The target was a DUF4168 domain-containing protein from Mesonia, possibly just one domain of it, and the binder was a 79-residue minibinder.

Target sequence: MLKSVKLNLFLFVAMLGTLGISAQTASKDVSDQDLNKFADAYQAVQMENQKAQQEMVVIIQDNGLEVARFQEIQQAQTDPNTKLDATEKELASHKAIIDNFQKMQPELESRMEEVINDTGLTMERYQEVAAAIQADRELQQELQAIMVKKTQGGAPAANSKG

Starting binder: PSILYIFIQNAFLQFKNIVNRRARRRGRREIDFDQEDFPEYARAILDDDDDDDDFTEEELQELASLLFLYQMFLIISNQ

The two are predicted to dock like this:
């Protein structure tokens, strides 16, 4: 299990590295207001991702597979070096799940755009600020400080200026 | 594929936060590297298996969730 998580982290990191190289010109144009709006959008995107995960887990289970088994079958179909040992019933369940996930796409896109726009950022501005933060350690630290203040100000309620 | 890109940007920031929280707990400097060096640095972290076992249970669950969502969003985008 720990080895599987480390392997998946490597693949995930490699994909991010490829994408990150192309989006590096906006870092000095990020205002404090942009960063505060981004912090709200960042949390909203995380929450939407958690909701989507819960919905997807339910779909997997409703089609008769455990999540780990679905992931094994998916990996075997995308890696030619992995032998697929799934039954015909499991393959049918896997295909039904894939179709269901692909039908979710327009709804998930609409929800993601809505939660970002509700913070006052366009989708384009969110992407620009995210790329700038990726490239700038000081912005990363400022974002974390803003996130901590939002948690302290919200949780105790009384004295919100932290 | 705007939804996949939005997810990847969000997930990268979460990934760096997890890695740097672990670094702070170990009394080490927070990790900072340019995007150009990111693939080599990430490989060095993964090749050092002994140090990577210090992630908390919560951090491993967060990473597992990120990887699950990454795989699912690739499926949604037909990639």
């Amino acid at each position: 299990m720990l080895k599987s998580v480390k392997l998946n982290l490597f693949l995930f990191v490699a994909m991010l590295g490829t994408l990150g190289i192309s989006a590096q010109t906006a870092s000095k144009d990020v205002s404090d207001q942009d960063l505060n709006k981004f912090a709200d959008a960042y949390q909203a995107v995380q929450m939407e991702n958690q909701k989507a995960q819960q919905e997807m887990v339910v779909i997997i289970q409703d089609n008769g597979l455990e999540v780990a088994r679905f992931q094994e079958i998916q990996q075997a179909q995308t890696d030619p070096n992995t032998k697929l040992d799934a039954t015909e019933k499991e393959l049918a369940s896997h295909k039904a799940i894939i179709d269901n996930f692909q039908k979710m796409q327009p709804e998930l896109e609409s929800r993601m755009e809505e939660v970002i726009n509700d913070t006052g950022l366009t989708m384009e501005r969110y992407q620009e600020v995210a790329a700038a933060i990726q490239a700038d350690r000081e912005l990363q630290q400022e974002l974390q400080a803003i996130m901590v203040k939002k948690t302290q100000g919200g949780a105790p309620a009384a004295n919100s200026k932290g | 594929p705007s939804i996949l890109y939005i997810f990847i940007q969000n997930a990268f920031l979460q990934f760096k936060n997890i890695v740097n929280r672990r670094a702070r707990r170990r009394g080490r400097r927070e990790i900072d590297f340019d995007q150009e060096d990111f693939p080599e640095y990430a490989r060095a972290i993964l090749d050092d298996d002994d140090d990577d076992d210090d992630f908390t249970e919560e951090e491993l669950q967060e990473l597992a969730s990120l990887l699950f969502l990454y795989q699912m969003f690739l499926i949604i985008s037909n990639q």

The site was mostly helical, mixing greasy target residues such as Met56, Phe101 and Met112 with tyrosines and many glutamines. The binder met it mainly with its first and third helices. All structures and binding effects here were computed, and none was measured. Each mutant was built on, and compared with, the working design, meaning the best one so far.

## Mutant 1: F68N

Phe68, in the binder's third helix, lay against the target's Gln53, Met56, Val57, Ile60 and Val67. With F68N, predicted affinity decreased. The asparagine only grazed target Gln53 and Gln71, and the binder shifted. A small polar side chain was probably a poor cover for this largely hydrophobic patch.

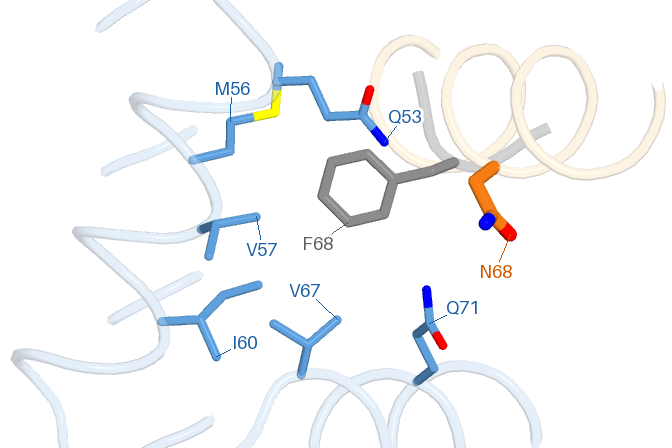
F68N near target Gln53, Met56, Val57, Ile60, Val67 and Gln71, with the old side chain gray, the new one orange and target residues blue. In every panel, a dashed line is a polar contact in that particular model; some don't hold up in repeat predictions, and the text doesn't count them.

## Mutant 2: D32E+F73L

The binder's loop residue Asp32 formed a salt bridge with target Arg137, while its third-helix Phe73 brushed target Asn49 and Leu108. D32E+F73L decreased predicted affinity. Neither new residue kept a steady hold on the target. Glutamate preserved the charge but not the salt bridge, perhaps because of its extra length, though either change could have caused the decline.

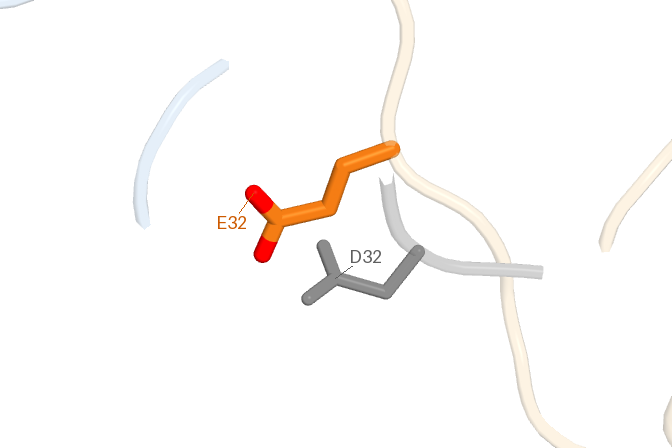
D32E, with the old binder laid onto the new pose and no target residue near enough to draw.

## Mutant 3: Q71M+I76L

Both changes fell in the binder's third helix, where Gln71 touched target Gln74 and Ile76 rested on target Phe101 and Gln105. Predicted affinity decreased sharply. The mutant could not be placed on the target with confidence, so there were no reliable contacts to explain why.

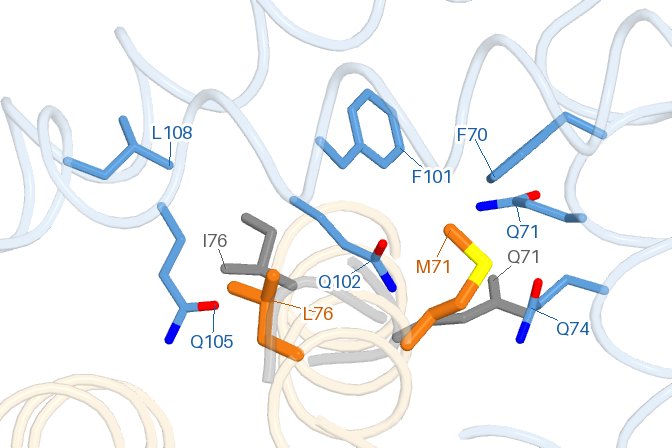
Q71M and I76L with target Phe70, Gln71, Gln74, Phe101, Gln102, Gln105 and Leu108.

## Mutant 4: I75M

In the same helix, binder Ile75 nestled against the target's Phe70, Gln74, Ile98 and Phe101, and its backbone hydrogen-bonded to Gln102. The swap to methionine brought a decrease in predicted affinity. Met75 kept most of those neighbors but lost Phe70 and the hydrogen bond as the binder moved. The flexible chain may have seated this end of the helix differently.

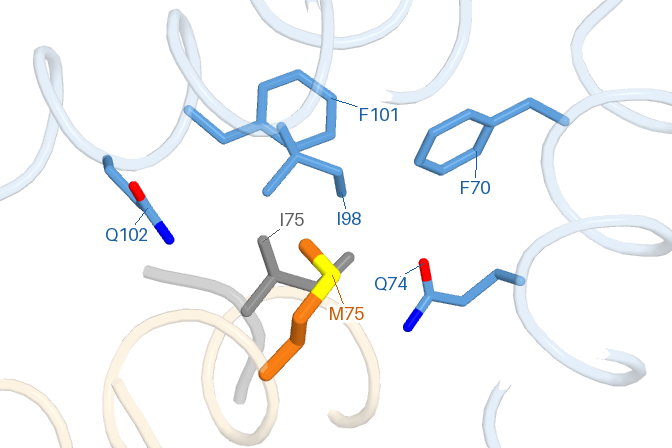
I75M among target Phe70, Gln74, Ile98, Phe101 and Gln102.

## Mutant 5: Q14R+I76L

Gln14, in the binder's first helix, touched target Gln46 and made a backbone hydrogen bond to target Tyr42. Q14R was paired with I76L, at the position facing target Phe101 and Gln105. Predicted affinity decreased.

Both new residues kept the old contacts, with Arg14 adding packing on target Tyr42 and Leu76 reaching target Gln102. However, the binder shifted, breaking the hydrogen bonds from its Asn10 to target Tyr126 and from its Ile75 backbone to target Gln102. Those losses may have outweighed the local gains.

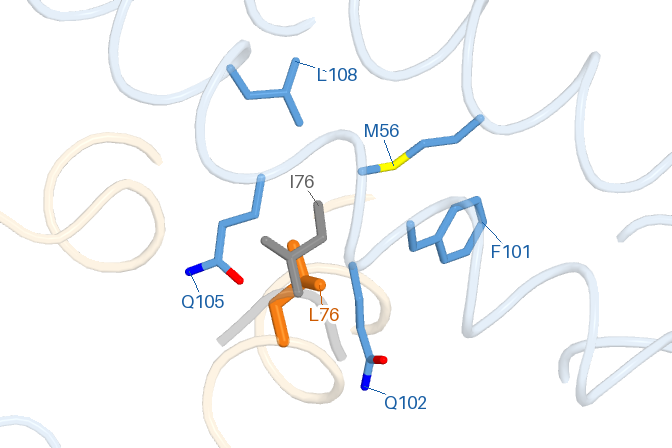
I76L beside target Met56, Phe101, Gln102, Gln105 and Leu108.

## Mutant 6: Q35E+L69I

Gln35, in the binder's second helix, hydrogen-bonded to target Gln134, and Leu69, in the third, sat against target Asn49 and Gln53. Together, Q35E+L69I decreased predicted affinity. Ile69 kept both neighbors, but Glu35 found no lasting partner and the first helix's contacts rearranged. Unlike glutamine, charged glutamate cannot donate a side-chain hydrogen bond, which might have mattered, although neither change was tested alone.

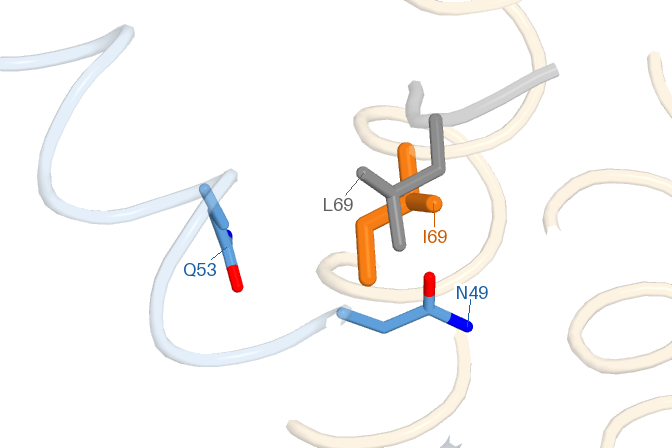
L69I next to target Asn49 and Gln53.

## Mutant 7: Q14Y+I76Y

Tyrosines replaced binder Gln14, which met target Tyr42 and Gln46, and binder Ile76, which met target Phe101 and Gln105. The result was a large decrease in predicted affinity.

The local contacts survived, and Tyr76 even hydrogen-bonded to the backbone of target Phe101. Elsewhere, binder Ile6 left target Met112, binder Leu13 left target Ile133, and the backbone bond to target Gln102 disappeared. One or both bulky rings may have nudged the binder out of its hydrophobic packing.

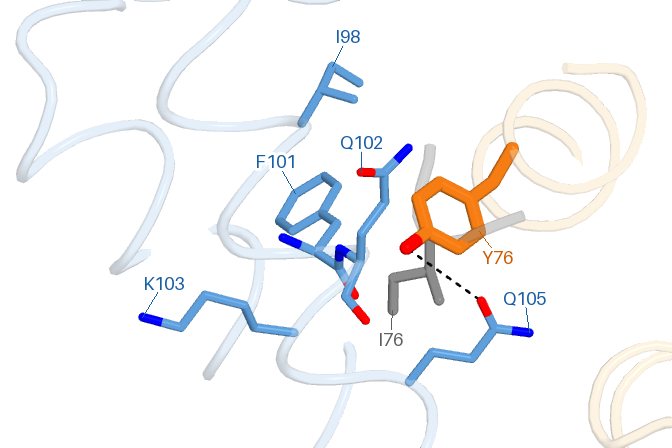
I76Y with target Ile98, Phe101, Gln102, Lys103 and Gln105, the old binder laid onto the new pose.

## Mutant 8: N17F+M72I

Asn17, in the binder's first helix, only skimmed target Gln144. Met72, in the third, pressed against target Met56, Phe70 and Phe101. With N17F+M72I, predicted affinity increased, and this mutant became the working design.

Phe17 spread across the target's Tyr42, Gln140, Leu143, Gln144 and Met147, while Ile72 kept the methionine's partners. The binder also shifted, gaining a backbone hydrogen bond from its Ile3 to target Glu109 and giving up some packing at its Ile6 and Phe68. Covering an unused, partly greasy patch with a ring was a plausible source of the gain, but the two changes were never separated.

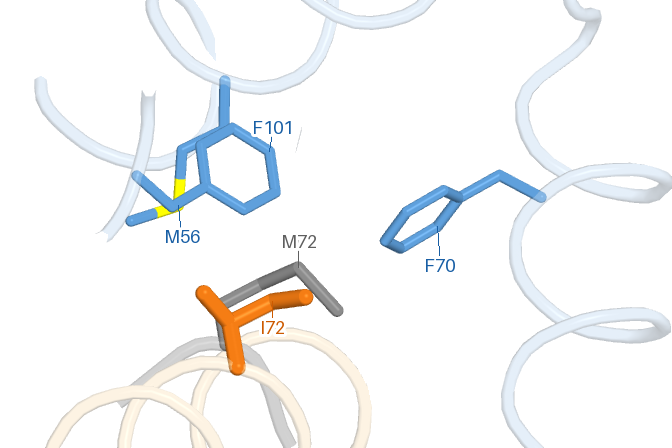
M72I against target Met56, Phe70 and Phe101.

## Mutant 9: I76L

Binder Ile76 now touched target Phe101, Gln102 and Gln105, and this time I76L came alone. Predicted affinity decreased. Leu76 lost Gln105, and contacts reshuffled as far away as the first helix. The two residues are isomers, so shape was the likely difference: isoleucine's branch close to the backbone seemed to suit this spot better.

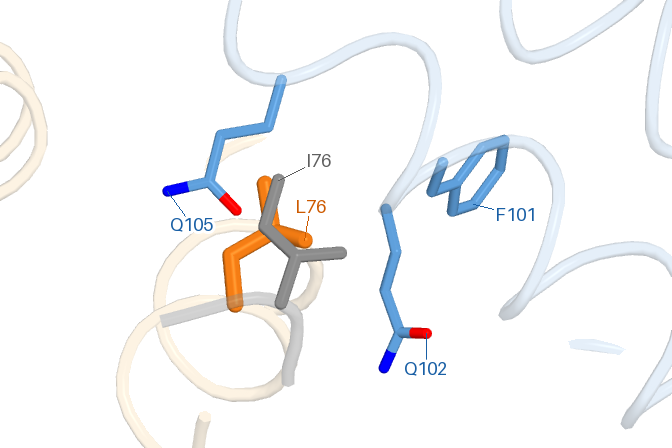
I76L facing target Phe101, Gln102 and Gln105.

## Mutant 10: N10G+F17I

Binder Asn10, in the first helix, hydrogen-bonded to the backbone of target Tyr42 and leaned on Tyr42 and Val45. Binder Phe17 covered the target patch around Leu143 and Met147. N10G+F17I decreased predicted affinity by a wide margin.

Gly10 made only glancing contact with target Tyr42 and Gln46, and Ile17 reached only target Gln144. Both positions had lost much of their grip, and glycine also tends to weaken helices, so each change could have contributed.

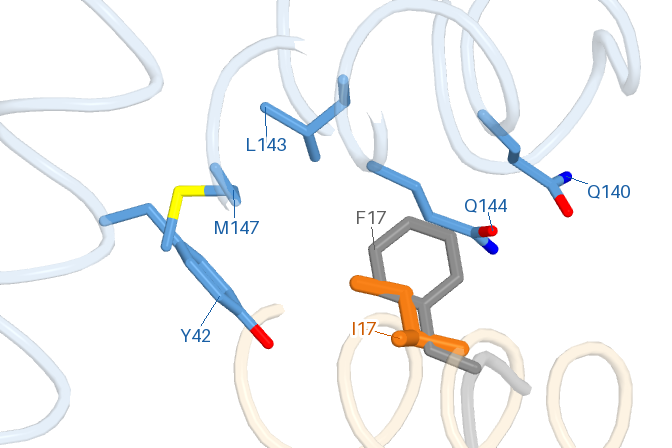
F17I with target Tyr42, Gln140, Leu143, Gln144 and Met147.

## Mutant 11: E36P

Glu36, in the binder's second helix, had no consistent contact with the target. E36P left predicted affinity essentially unchanged, and it was not kept. Pro36 also stayed clear of the target. The binder moved, losing its Gln35 hydrogen bond to target Gln134 while its Ile6 regained target Tyr126 and Gln127, among other exchanges that apparently balanced out.

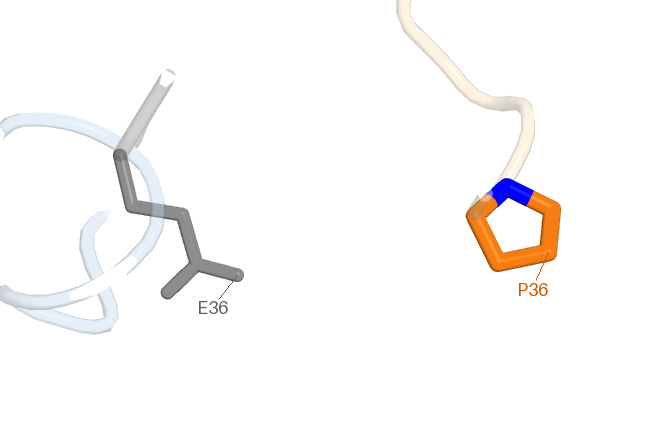
E36P, with the old binder laid onto the new pose and no target residue within drawing range.

## Mutant 12: I75R

In the working design, binder Ile75 rested on target Gln74 and Ile98. Predicted affinity held steady with I75R, so isoleucine stayed. Arg75 kept both contacts and hydrogen-bonded to target Gln74 and Gln77. Those bonds may have offset the cost of a long, flexible chain, something methionine could not have done here.

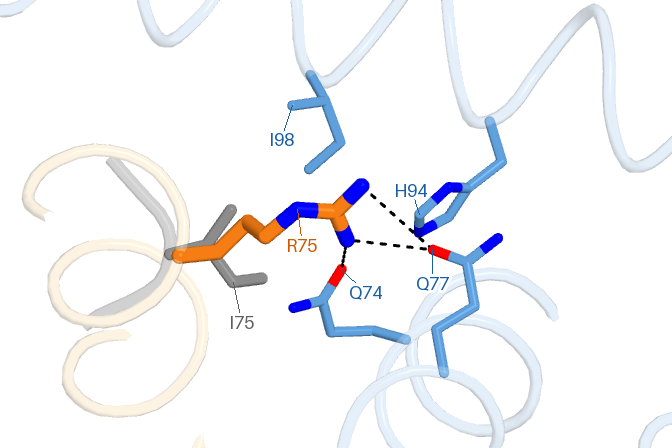
I75R near target Gln74, Gln77, His94 and Ile98.

## Mutant 13: I3F

Near the start of the binder's first helix, Ile3 lay on target Leu108, Glu109 and Met112, with a backbone hydrogen bond to Glu109. I3F increased predicted affinity and was carried into the working design.

Phe3 kept the same neighbors without the hydrogen bond, and binder Ile6 settled back onto target Tyr126 and Gln127. The broader ring probably covered the leucine and methionine more fully, and may have helped seat the helix.

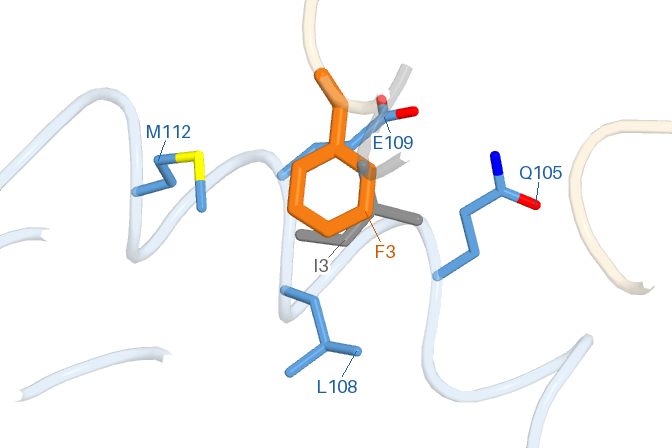
I3F beside target Gln105, Leu108, Glu109 and Met112.

## Mutant 14: S2L+D47E

Binder Ser2, in the first helix, lightly touched target Gln127, and Asp47, in the second, had no stable target contact. S2L+D47E made no appreciable difference to predicted affinity, and neither change was retained. Leu2 settled against target Met123 and Gln127, while Glu47 remained unengaged. The contacts did not explain why the added packing brought no gain.

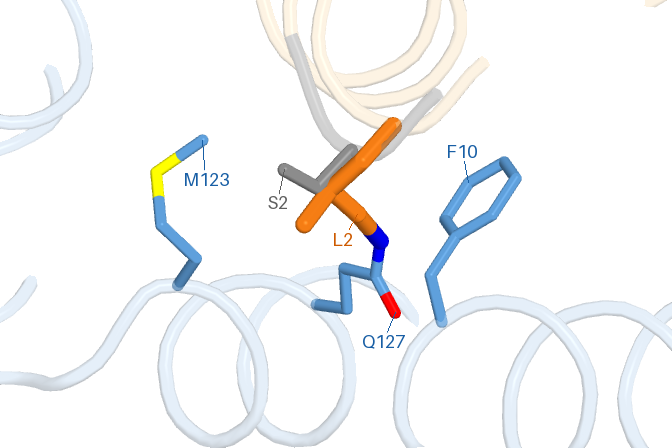
S2L with target Phe10, Met123 and Gln127.

## Mutant 15: N10H+S65G

Binder Asn10 now hydrogen-bonded to both the backbone of target Tyr42 and to target Tyr126, besides touching Val45. In the third helix, binder Ser65 hydrogen-bonded to target Gln53. A decrease in predicted affinity followed N10H+S65G.

His10 fitted against target Tyr42, Val45 and Gln46 but made neither hydrogen bond, and Gly65 scarcely reached Gln53. Binder Gln14 also lost its bonds to target Tyr42 and Gln46. The thinning of this polar network was the likely cause, though the blame could not be divided between the changes.

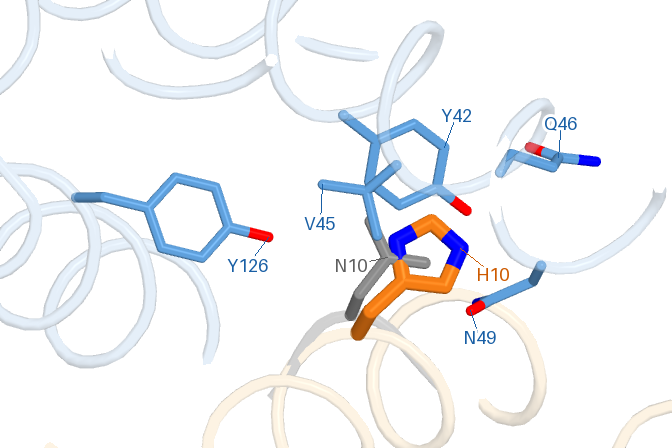
N10H among target Tyr42, Val45, Gln46, Asn49 and Tyr126.

## Mutant 16: Q9F+R43Y

Gln9, in the binder's first helix, hydrogen-bonded to the backbone of target Gln127 and lay against Gln127 and Ala130. Arg43, in the second, made no regular target contact. Predicted affinity decreased steeply with Q9F+R43Y.

Phe9 instead met target Ile21, Phe38, Ala130 and Gln134, and Tyr43 met target Phe10 and Val13. The hydrogen bond was gone, and binder Leu13 slipped off target Ile133. New hydrophobic contacts, many with the target's N-terminal stretch, apparently could not make up for disturbing the main site.

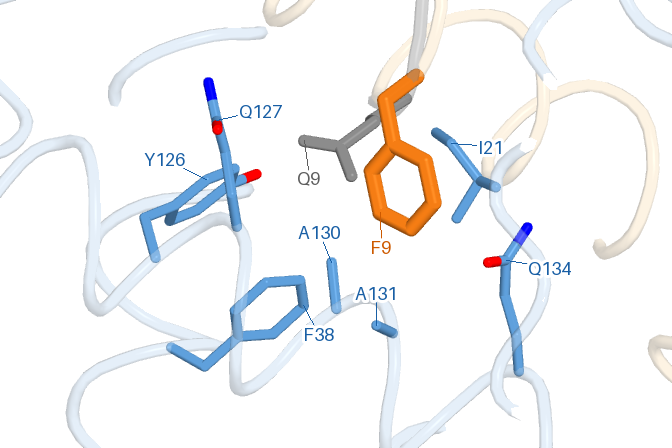
Q9F with target Ile21, Phe38, Tyr126, Gln127, Ala130, Ala131 and Gln134.

## What this target wants

The best design was mutant 13, carrying I3F+N17F+M72I. Its predicted affinity was far higher than the starting binder's, and its interface was modelled with confidence.

Final binder: PSFLYIFIQNAFLQFKFIVNRRARRRGRREIDFDQEDFPEYARAILDDDDDDDDFTEEELQELASLLFLYQIFLIISNQ

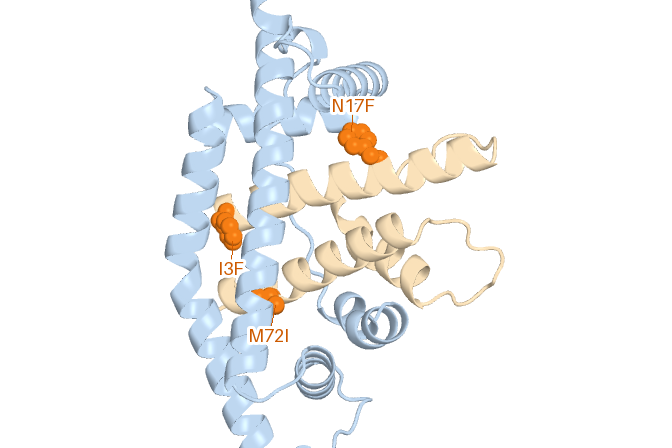
The final complex, with the target pale blue, the binder pale orange and side chains that differ from the start as orange spheres.

The predictions favored a first helix with an aromatic ring toward each end: Phe3 on target Leu108 and Met112, and Phe17 on the patch around target Tyr42, Leu143 and Met147. Only Phe3's benefit was shown in isolation. Between them, binder Ile6 and Leu13, never varied, supplied hydrophobic packing. Binder Gln9, Asn10 and Gln14 supplied hydrogen bonds, and every mutant that replaced one of these amides did worse, although each carried a second change.

On the third helix, the predictions favored a large hydrophobic residue at binder position 68, with phenylalanine covering target Met56 and Ile60, and isoleucine over leucine at 76, against target Phe101. Isoleucine worked at 72 as part of a pair, and position 75 accepted isoleucine or arginine, whereas methionine fared worse.

The changes to avoid, by these predictions, were shrinking the hydrophobic anchors and trading well-placed hydrogen bonds for bulk or for glycine. Even conservative swaps could be costly, and extra contacts were no guarantee of a gain when the rest of the binder shifted.